The target was a SPOR domain-containing protein from Desulfobacteria.

Target sequence: MKIPCNHDKNLNNILQKRTNYYALIRGPSYGSLDFVDREEIRTAIREKLESHGIRFQEYTWVWDEDDRCLLLVGTFENEEEANQCIKRYESMGFKTCIKTSLSGSANI

Starting nanobody, numbered sequentially along the chain: QVQLQESGGGLVQAGGSLRLSCAASGSNIRILDMGWYRQAPGKEREQVAGITNDGRTNYADSVKGRFTISRDNDTVYLQMNSLKPEDTAVYYCAADVVIRGSGGDFGAYWGQGTQVTVSS

Here is the predicted structure of the unmutated complex.
């Protein structure tokens, strides 16, 4: 099953500038959840990744304007590479998205 | 385990209304964002409406002003008004779920679908 992120893959302006494409695992909105419950979401995502043999040395958690939990899983210079990256995680059952800018981040 | 149980589909005349319901349940789970999707024959499944755990909503352009998503805890509803033949599809509810306990998990879970048929 694929659940797309709400993003516009063609956010580049007319002046063609170098663009990074950020491949993200898309979690739920944090909303009114407290810190303990938010950590529960991040832990569940990490444990699912580990069950598929994936463990990062450093987890870069980001969020968007809807206070959504997002995990950065790759940074690319072209969209096709980012698309190939997210397909791997989608095959594991994750929702994903690609963004060209990040609203905020934290290392945990 | 996680179960999503849909109800409320059926046959209705154009211009009519239907209300879909979907209850999510299971042991050691937390239900987060929920939503409704639909799939017509020969087309890809599309999101119709979504609702976050804190109640913020979004809608596909094709249903804005006619459909309303709402939720009461882990039960999500879709009120469908002014139905058109092009709304004919199988409607699925979905939820983002955290499964607690040893080896916790996170994923999207889906109902079996309920048919909505709008006659002209």
């Amino acid at each position: 099953m694929k659940i797309p992120c709400n993003h516009d893959k063609n956010l580049n302006n007319i002046l063609q500038k170098r663009t990074n494409y950020y491949a993200l695992i898309r979690g739920p909105s944090y909303g009114s959840l407290d810190f303990v419950d938010r950590e529960e979401i991040r832990t569940a995502i990490r444990e699912k990744l580990e069950s598929h043999g994936i463990r990062f040395q450093e987890y870069t958690w980001v969020w968007d304007e809807d206070d959504r939990c997002l995990l950065l899983v790759g940074t690319f210079e072209n969209e096709e590479e980012a698309n190939q990256c997210i397909k791997r995680y989608e095959s594991m059952g994750f929702k994903t998205c690609i963004k060209t800018s990040l609203s905020g981040s934290a290392n945990i | 385990q996680v179960q999503l149980q849909e109800s409320g589909g059926g046959l209705v005349q154009a211009g009519g209304s239907l209300r879909l319901s979907c209850a999510a349940s299971g042991s050691n789970i937390r239900i987060l964002d929920m939503g409704w999707y639909r799939q017509a024959p020969g087309k890809e499944r599309e999101q119709v409406a979504g609702i976050t755990n804190d109640g913020r909503t979004n809608y596909a352009d094709s249903v804005k002003g006619r459909f309303t998503i709402s939720r009461d805890n882990d039960t999500v509803y879709l009120q469908m008004n002014s139905l058109k033949p092009e709304d004919t599809a199988v409607y699925y509810c979905a939820a983002d779920v955290v499964i607690r306990g040893s080896g916790g998990d996170f994923g999207a879970y889906w109902g079996q679908g309920t048919q909505v048929t709008v006659s002209s």

All structures and binding effects described here were computed, and experiments would be needed to confirm them.

The first design combined R30E in CDR1 with G107L in CDR3 and scored far below the starting nanobody, which remained the reference. R30 had formed salt bridges with target D37 and E40, whereas G107 only grazed target K48 and G93. The model could not place the variant reliably. A glutamate facing acidic residues would plausibly be repelled, although the added bulk at 107 may also have contributed.

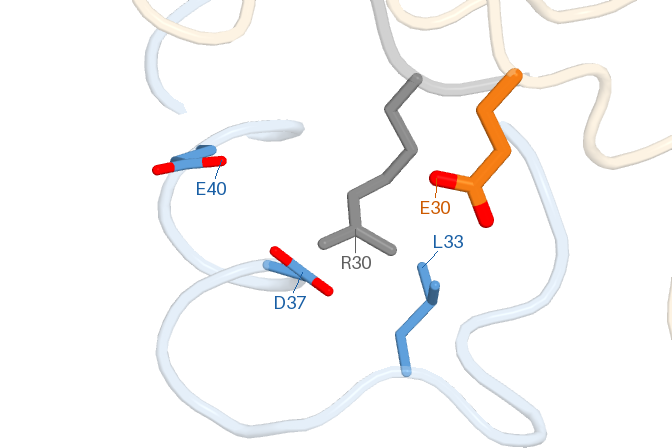
R30E is shown near target L33, D37 and E40, with the old side chain in gray, the new one in orange and target residues in blue. Here and below, any dashes link polar atoms that lie close in one sampled model; the discussion ignores those that don't recur across predictions.

R100E, in CDR3, was predicted to be strongly deleterious. The arginine had lain against target E40 and formed a salt bridge with it, and no dependable binding mode emerged with glutamate. The charge reversal probably turned an attraction into a repulsion.

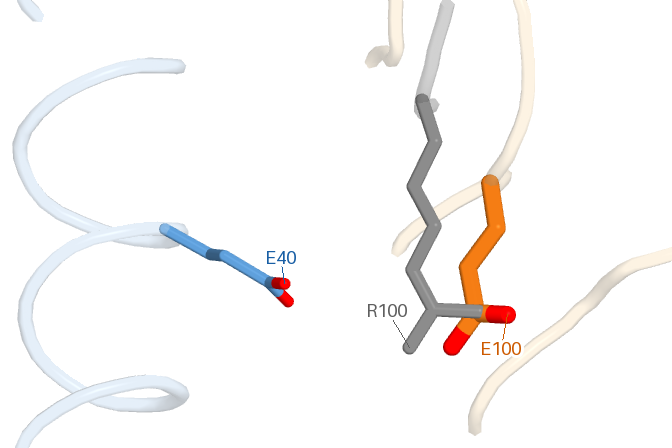
R100E is shown beside target E40.

With L32S and D33V together in CDR1, the modelled interface deteriorated sharply. L32 had rested on target P28 and I41. D33 had also touched P28, while hydrogen bonding to the target's S29 backbone and pairing with its R68. Serine offers little hydrophobic surface and valine cannot make those polar bonds, so either mutation could explain why the complex became uncertain.

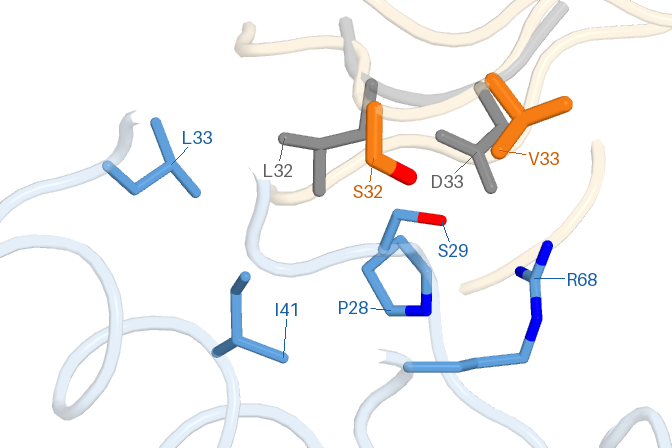
L32S and D33V are overlaid on the reference pose near target P28, S29, L33, I41 and R68.

The CDR3 mutation F106Q made the nanobody much less likely to bind, by the model. The phenylalanine had covered target G27, P28, A44 and I45, and its backbone had hydrogen bonded to target K48. The variant had no well-defined placement, suggesting that a flexible, polar amide was a poor substitute for an aromatic ring on this nonpolar patch.

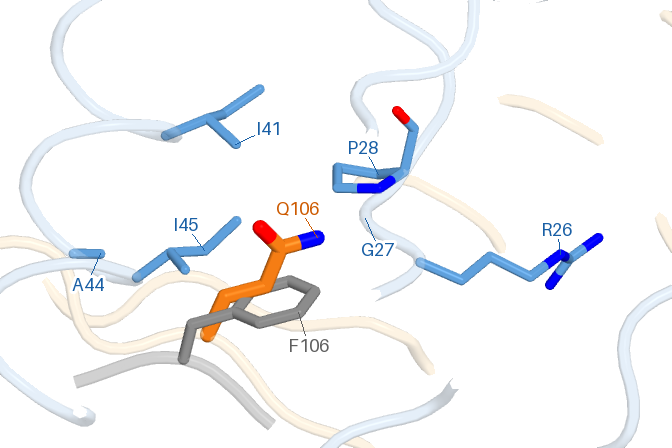
F106Q is overlaid on the reference pose among target R26, G27, P28, I41, A44 and I45.

A design carrying T52L in CDR2 and G107S in CDR3 was expected to be a far weaker binder. T52 had sat against target S29, and G107 at the fringe of the site. Leucine might have crowded the target's loop, or serine might have altered the shape of CDR3, but the predicted complex was too uncertain to distinguish these possibilities.

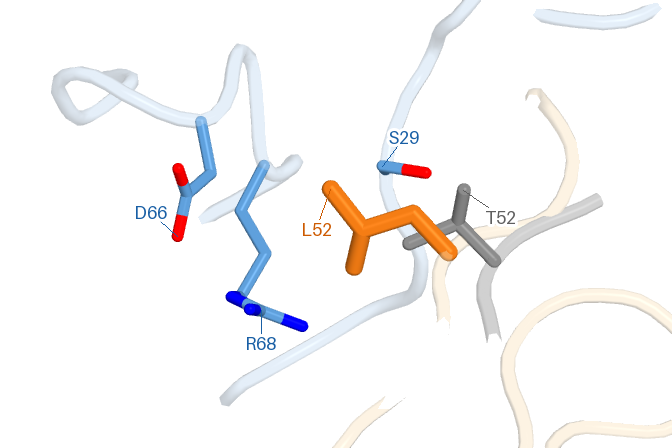
T52L is shown with target S29, D66 and R68.

G107A alone was predicted to be neutral and was not retained. The glycine had brushed target K48 and G93, and the alanine brushed only K48. This peripheral position apparently had room for a methyl group but gained nothing from it, which left open whether leucine or serine would be tolerated alone.

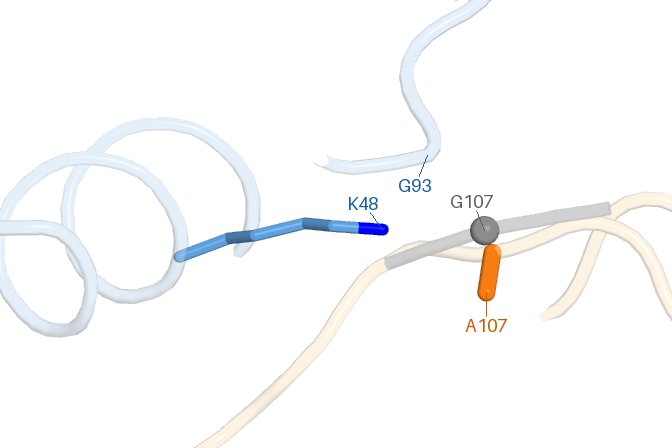
G107A is shown near target K48 and G93.

L32R scored far below the reference. It replaced the leucine lying against target P28 and I41 with a long, charged side chain, and the model no longer settled on a complex. The likely costs were the loss of a close hydrophobic fit and the partial burial of a positive charge.

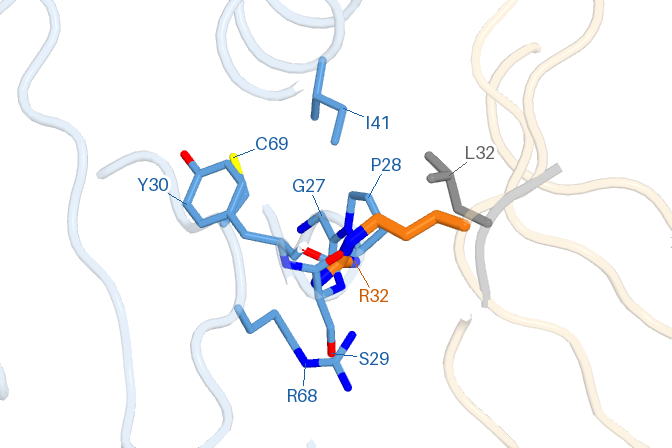
L32R is overlaid on the reference pose near target G27, P28, S29, Y30, I41, R68 and C69.

The modelled interface also deteriorated severely with V98G in CDR3. The valine had nestled against E40, I41 and A44 on a target helix, while the glycine variant could not be positioned with confidence. Removing the side chain presumably left a gap and made the loop more flexible.

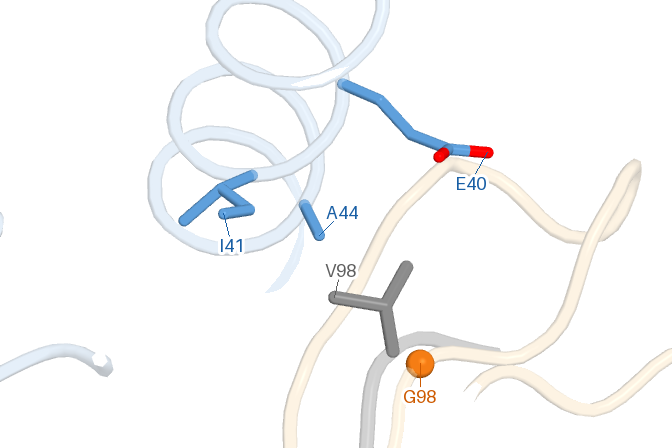
V98G is overlaid on the reference pose beside target E40, I41 and A44.

D33E was predicted to be highly deleterious, even though it preserved the charge. The aspartate had touched target P28 while bonding to both the S29 backbone and R68, and glutamate gave no trustworthy complex. One extra methylene may have carried the carboxylate beyond the position where it could satisfy both partners.

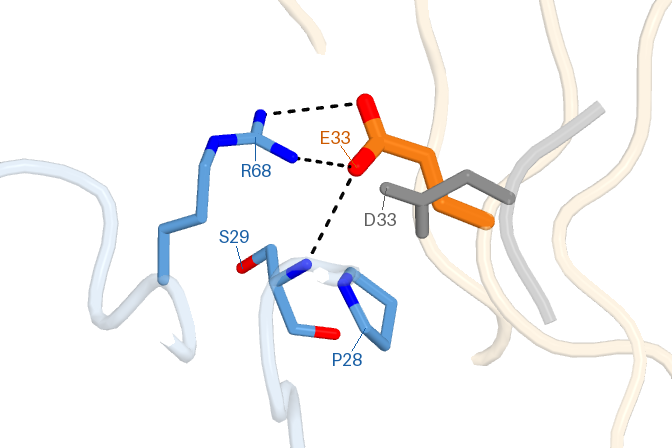
D33E is shown with target P28, S29 and R68.

G104A and A108V, both in CDR3, together scored above the starting nanobody, and this design became the reference. A104 kept the glycine's backbone hydrogen bond to target E47 and added contact with target A44. V108 leaned on target K95, which the alanine had scarcely reached. Elsewhere, binder D96 gained contact with target P28, and binder F106 lost contact with target G27. Both mutations added nonpolar surface at sparsely filled spots, a plausible source of the gain, though this comparison could not apportion it.

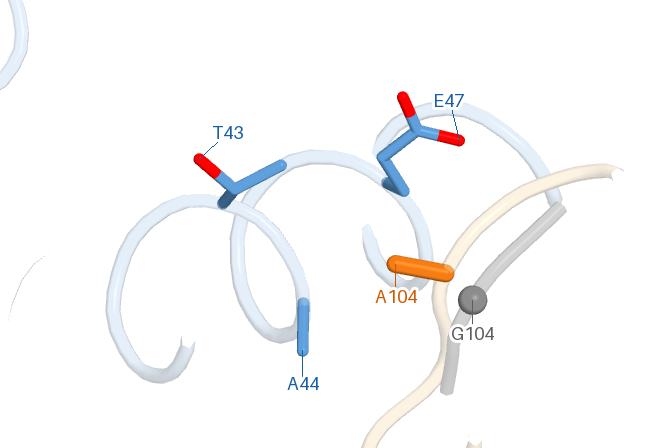
G104A is shown beside target T43, A44 and E47.

Adding R56P in CDR2 and F106A in CDR3 gave a design expected to be a much weaker binder than the new reference. R56 had hydrogen bonded to target S29 and to the backbone of target D66. F106 had engaged target P28, A44, I45 and F94, with a backbone bond to K48. Proline cannot supply arginine's hydrogen bonds and alanine cannot fill the space of a ring, so both may have contributed to the loss of a credible complex.

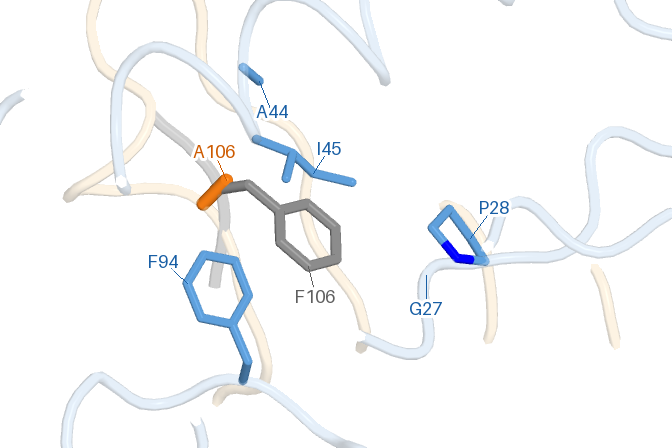
F106A is overlaid on the reference pose among target G27, P28, A44, I45 and F94.

The pairing of D54H in CDR2 with D96Y in CDR3 was far less likely to bind, by the model, which left its orientation unresolved. D54 had lain against target G31, and D96 had touched target P28 and formed a salt bridge with target K95. Each mutation exchanged a small acid for a ring. The lost salt bridge was a reasonable suspect, but an effect of the histidine could not be excluded.

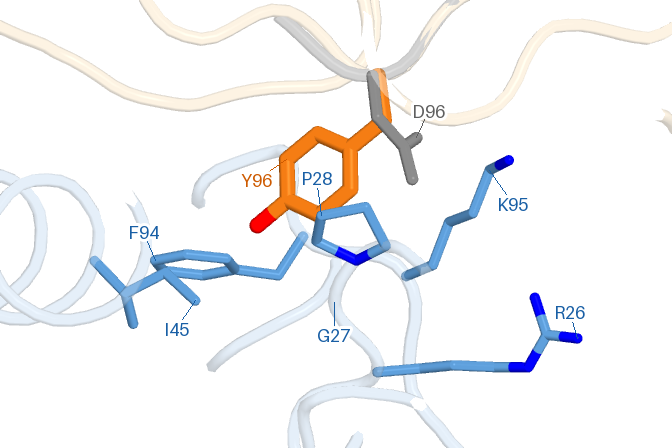
D96Y is overlaid on the reference pose near target R26, G27, P28, I45, F94 and K95.

A104L was predicted to be beneficial and joined V108 in the reference. Where alanine had rested only on target A44, leucine extended across E40, T43 and A44 while preserving the backbone hydrogen bond to E47. The larger side chain seemed to profit from covering more of the helix, since even glutamate and threonine offer carbon atoms for nonpolar contact.

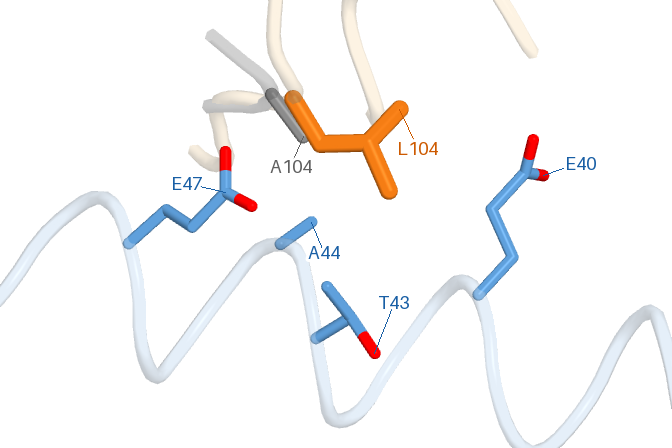
A104L is shown with target E40, T43, A44 and E47.

Reverting position 108 with V108A scored below this reference, so valine stayed. The alanine still contacted target K95 and gained a backbone-to-backbone hydrogen bond with target G93, while binder F106 recovered its contact with target G27. These gains did not account for the decline. Valine may simply have covered the aliphatic part of the lysine better, and the comparison supported its value in the presence of L104.

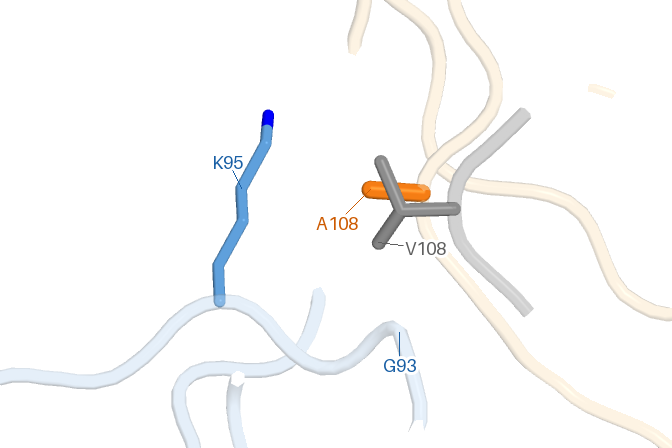
V108A is shown near target G93 and K95.

With L32I and V108P, the modelled interface deteriorated markedly. The nanobody shifted, so that position 32 moved from target P28 and I41 to W63, and position 108 from target K95 to F35. Hydrogen bonds from the binder's framework Y37 to target K95 and from binder R56 to target S29 disappeared, as did the contact of binder V98 with target E40. Isoleucine's different branching or proline's backbone constraint could have disfavored the original arrangement.

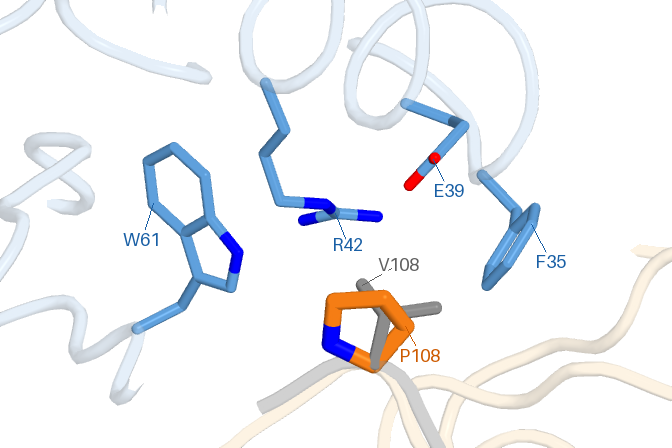
V108P is shown near target F35, E39, R42 and W61, with the previous binder overlaid on the new pose.

L32F with the CDR3 mutation D105V was predicted to be strongly deleterious. L32 had fitted against target P28 and I41, whereas D105 had only skimmed target A44 and K48. No convincing complex remained to inspect. Phenylalanine may have been too bulky despite being hydrophobic, or valine may have disturbed the loop next to binder F106.

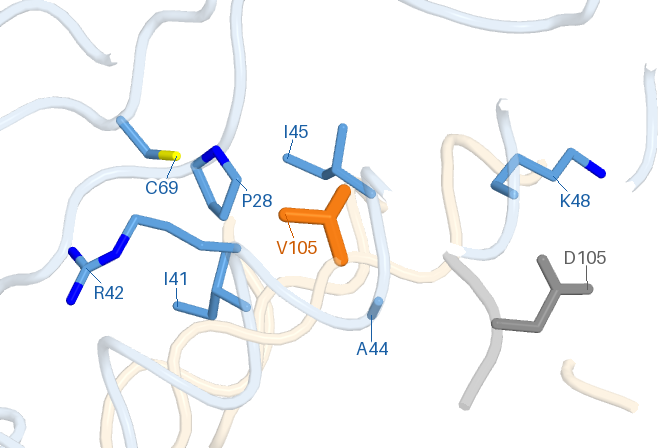
D105V is overlaid on the reference pose near target P28, I41, R42, A44, I45, K48 and C69.

D96I scored far below the reference and could not be placed securely on the target. It removed the aspartate that had touched target P28 and paired with target K95, this time without an accompanying mutation. Together with the design containing D96Y, this suggested that hydrophobic bulk could not replace the small, charged partner for the lysine.

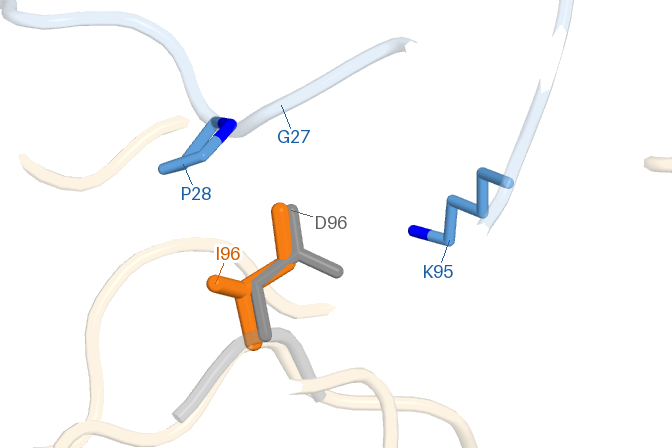
D96I is overlaid on the reference pose beside target G27, P28 and K95.

The best design overall carried G104L and A108V relative to the starting nanobody. It was expected to be a much stronger binder, and its interface was modelled with confidence.

Final sequence: QVQLQESGGGLVQAGGSLRLSCAASGSNIRILDMGWYRQAPGKEREQVAGITNDGRTNYADSVKGRFTISRDNDTVYLQMNSLKPEDTAVYYCAADVVIRGSGLDFGVYWGQGTQVTVSS

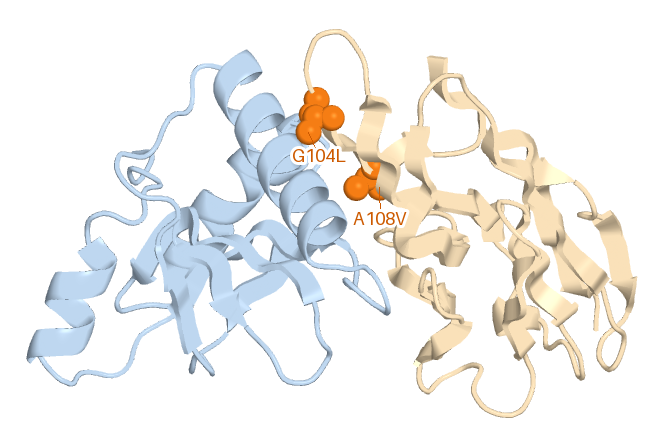
The whole final complex is shown with the target in pale blue, the binder in pale orange and the side chains that differ from the start as orange spheres.

For this target, the predictions favored a closely fitted hydrophobic center surrounded by matched charges. The center consisted of binder L32 against target P28 and I41, binder V98 against target E40, I41 and A44, and binder F106 against target P28, A44, I45 and F94. Arginine at 32, glycine at 98 and glutamine at 106 were each strongly disfavored on their own. Other hydrophobic residues at 32 appeared only in low-scoring pairs, leaving leucine the best-supported choice.

Around that center, the model preferred arginine at binder position 100 facing target E40, with binder R30 probably serving a similar role at target D37 and E40. It favored aspartate at 33 for target R68 and the S29 backbone, where even glutamate was a poor substitute, and aspartate at 96 for target K95. Binder Y37 also hydrogen bonded to K95, and binder T52, D54 and R56 met target S29 and G31, but their individual contributions were not isolated.

The predicted gains came from aliphatic side chains at the CDR3 margins: leucine at 104 along the target helix and valine at 108 against target K95. Position 107 accepted alanine without benefit. Overall, the predictions favored filling such lightly occupied edges while avoiding acids opposite the target's acidic patch, smaller or polar residues in the hydrophobic center, and changes to the length or charge of the aspartates at 33 and 96.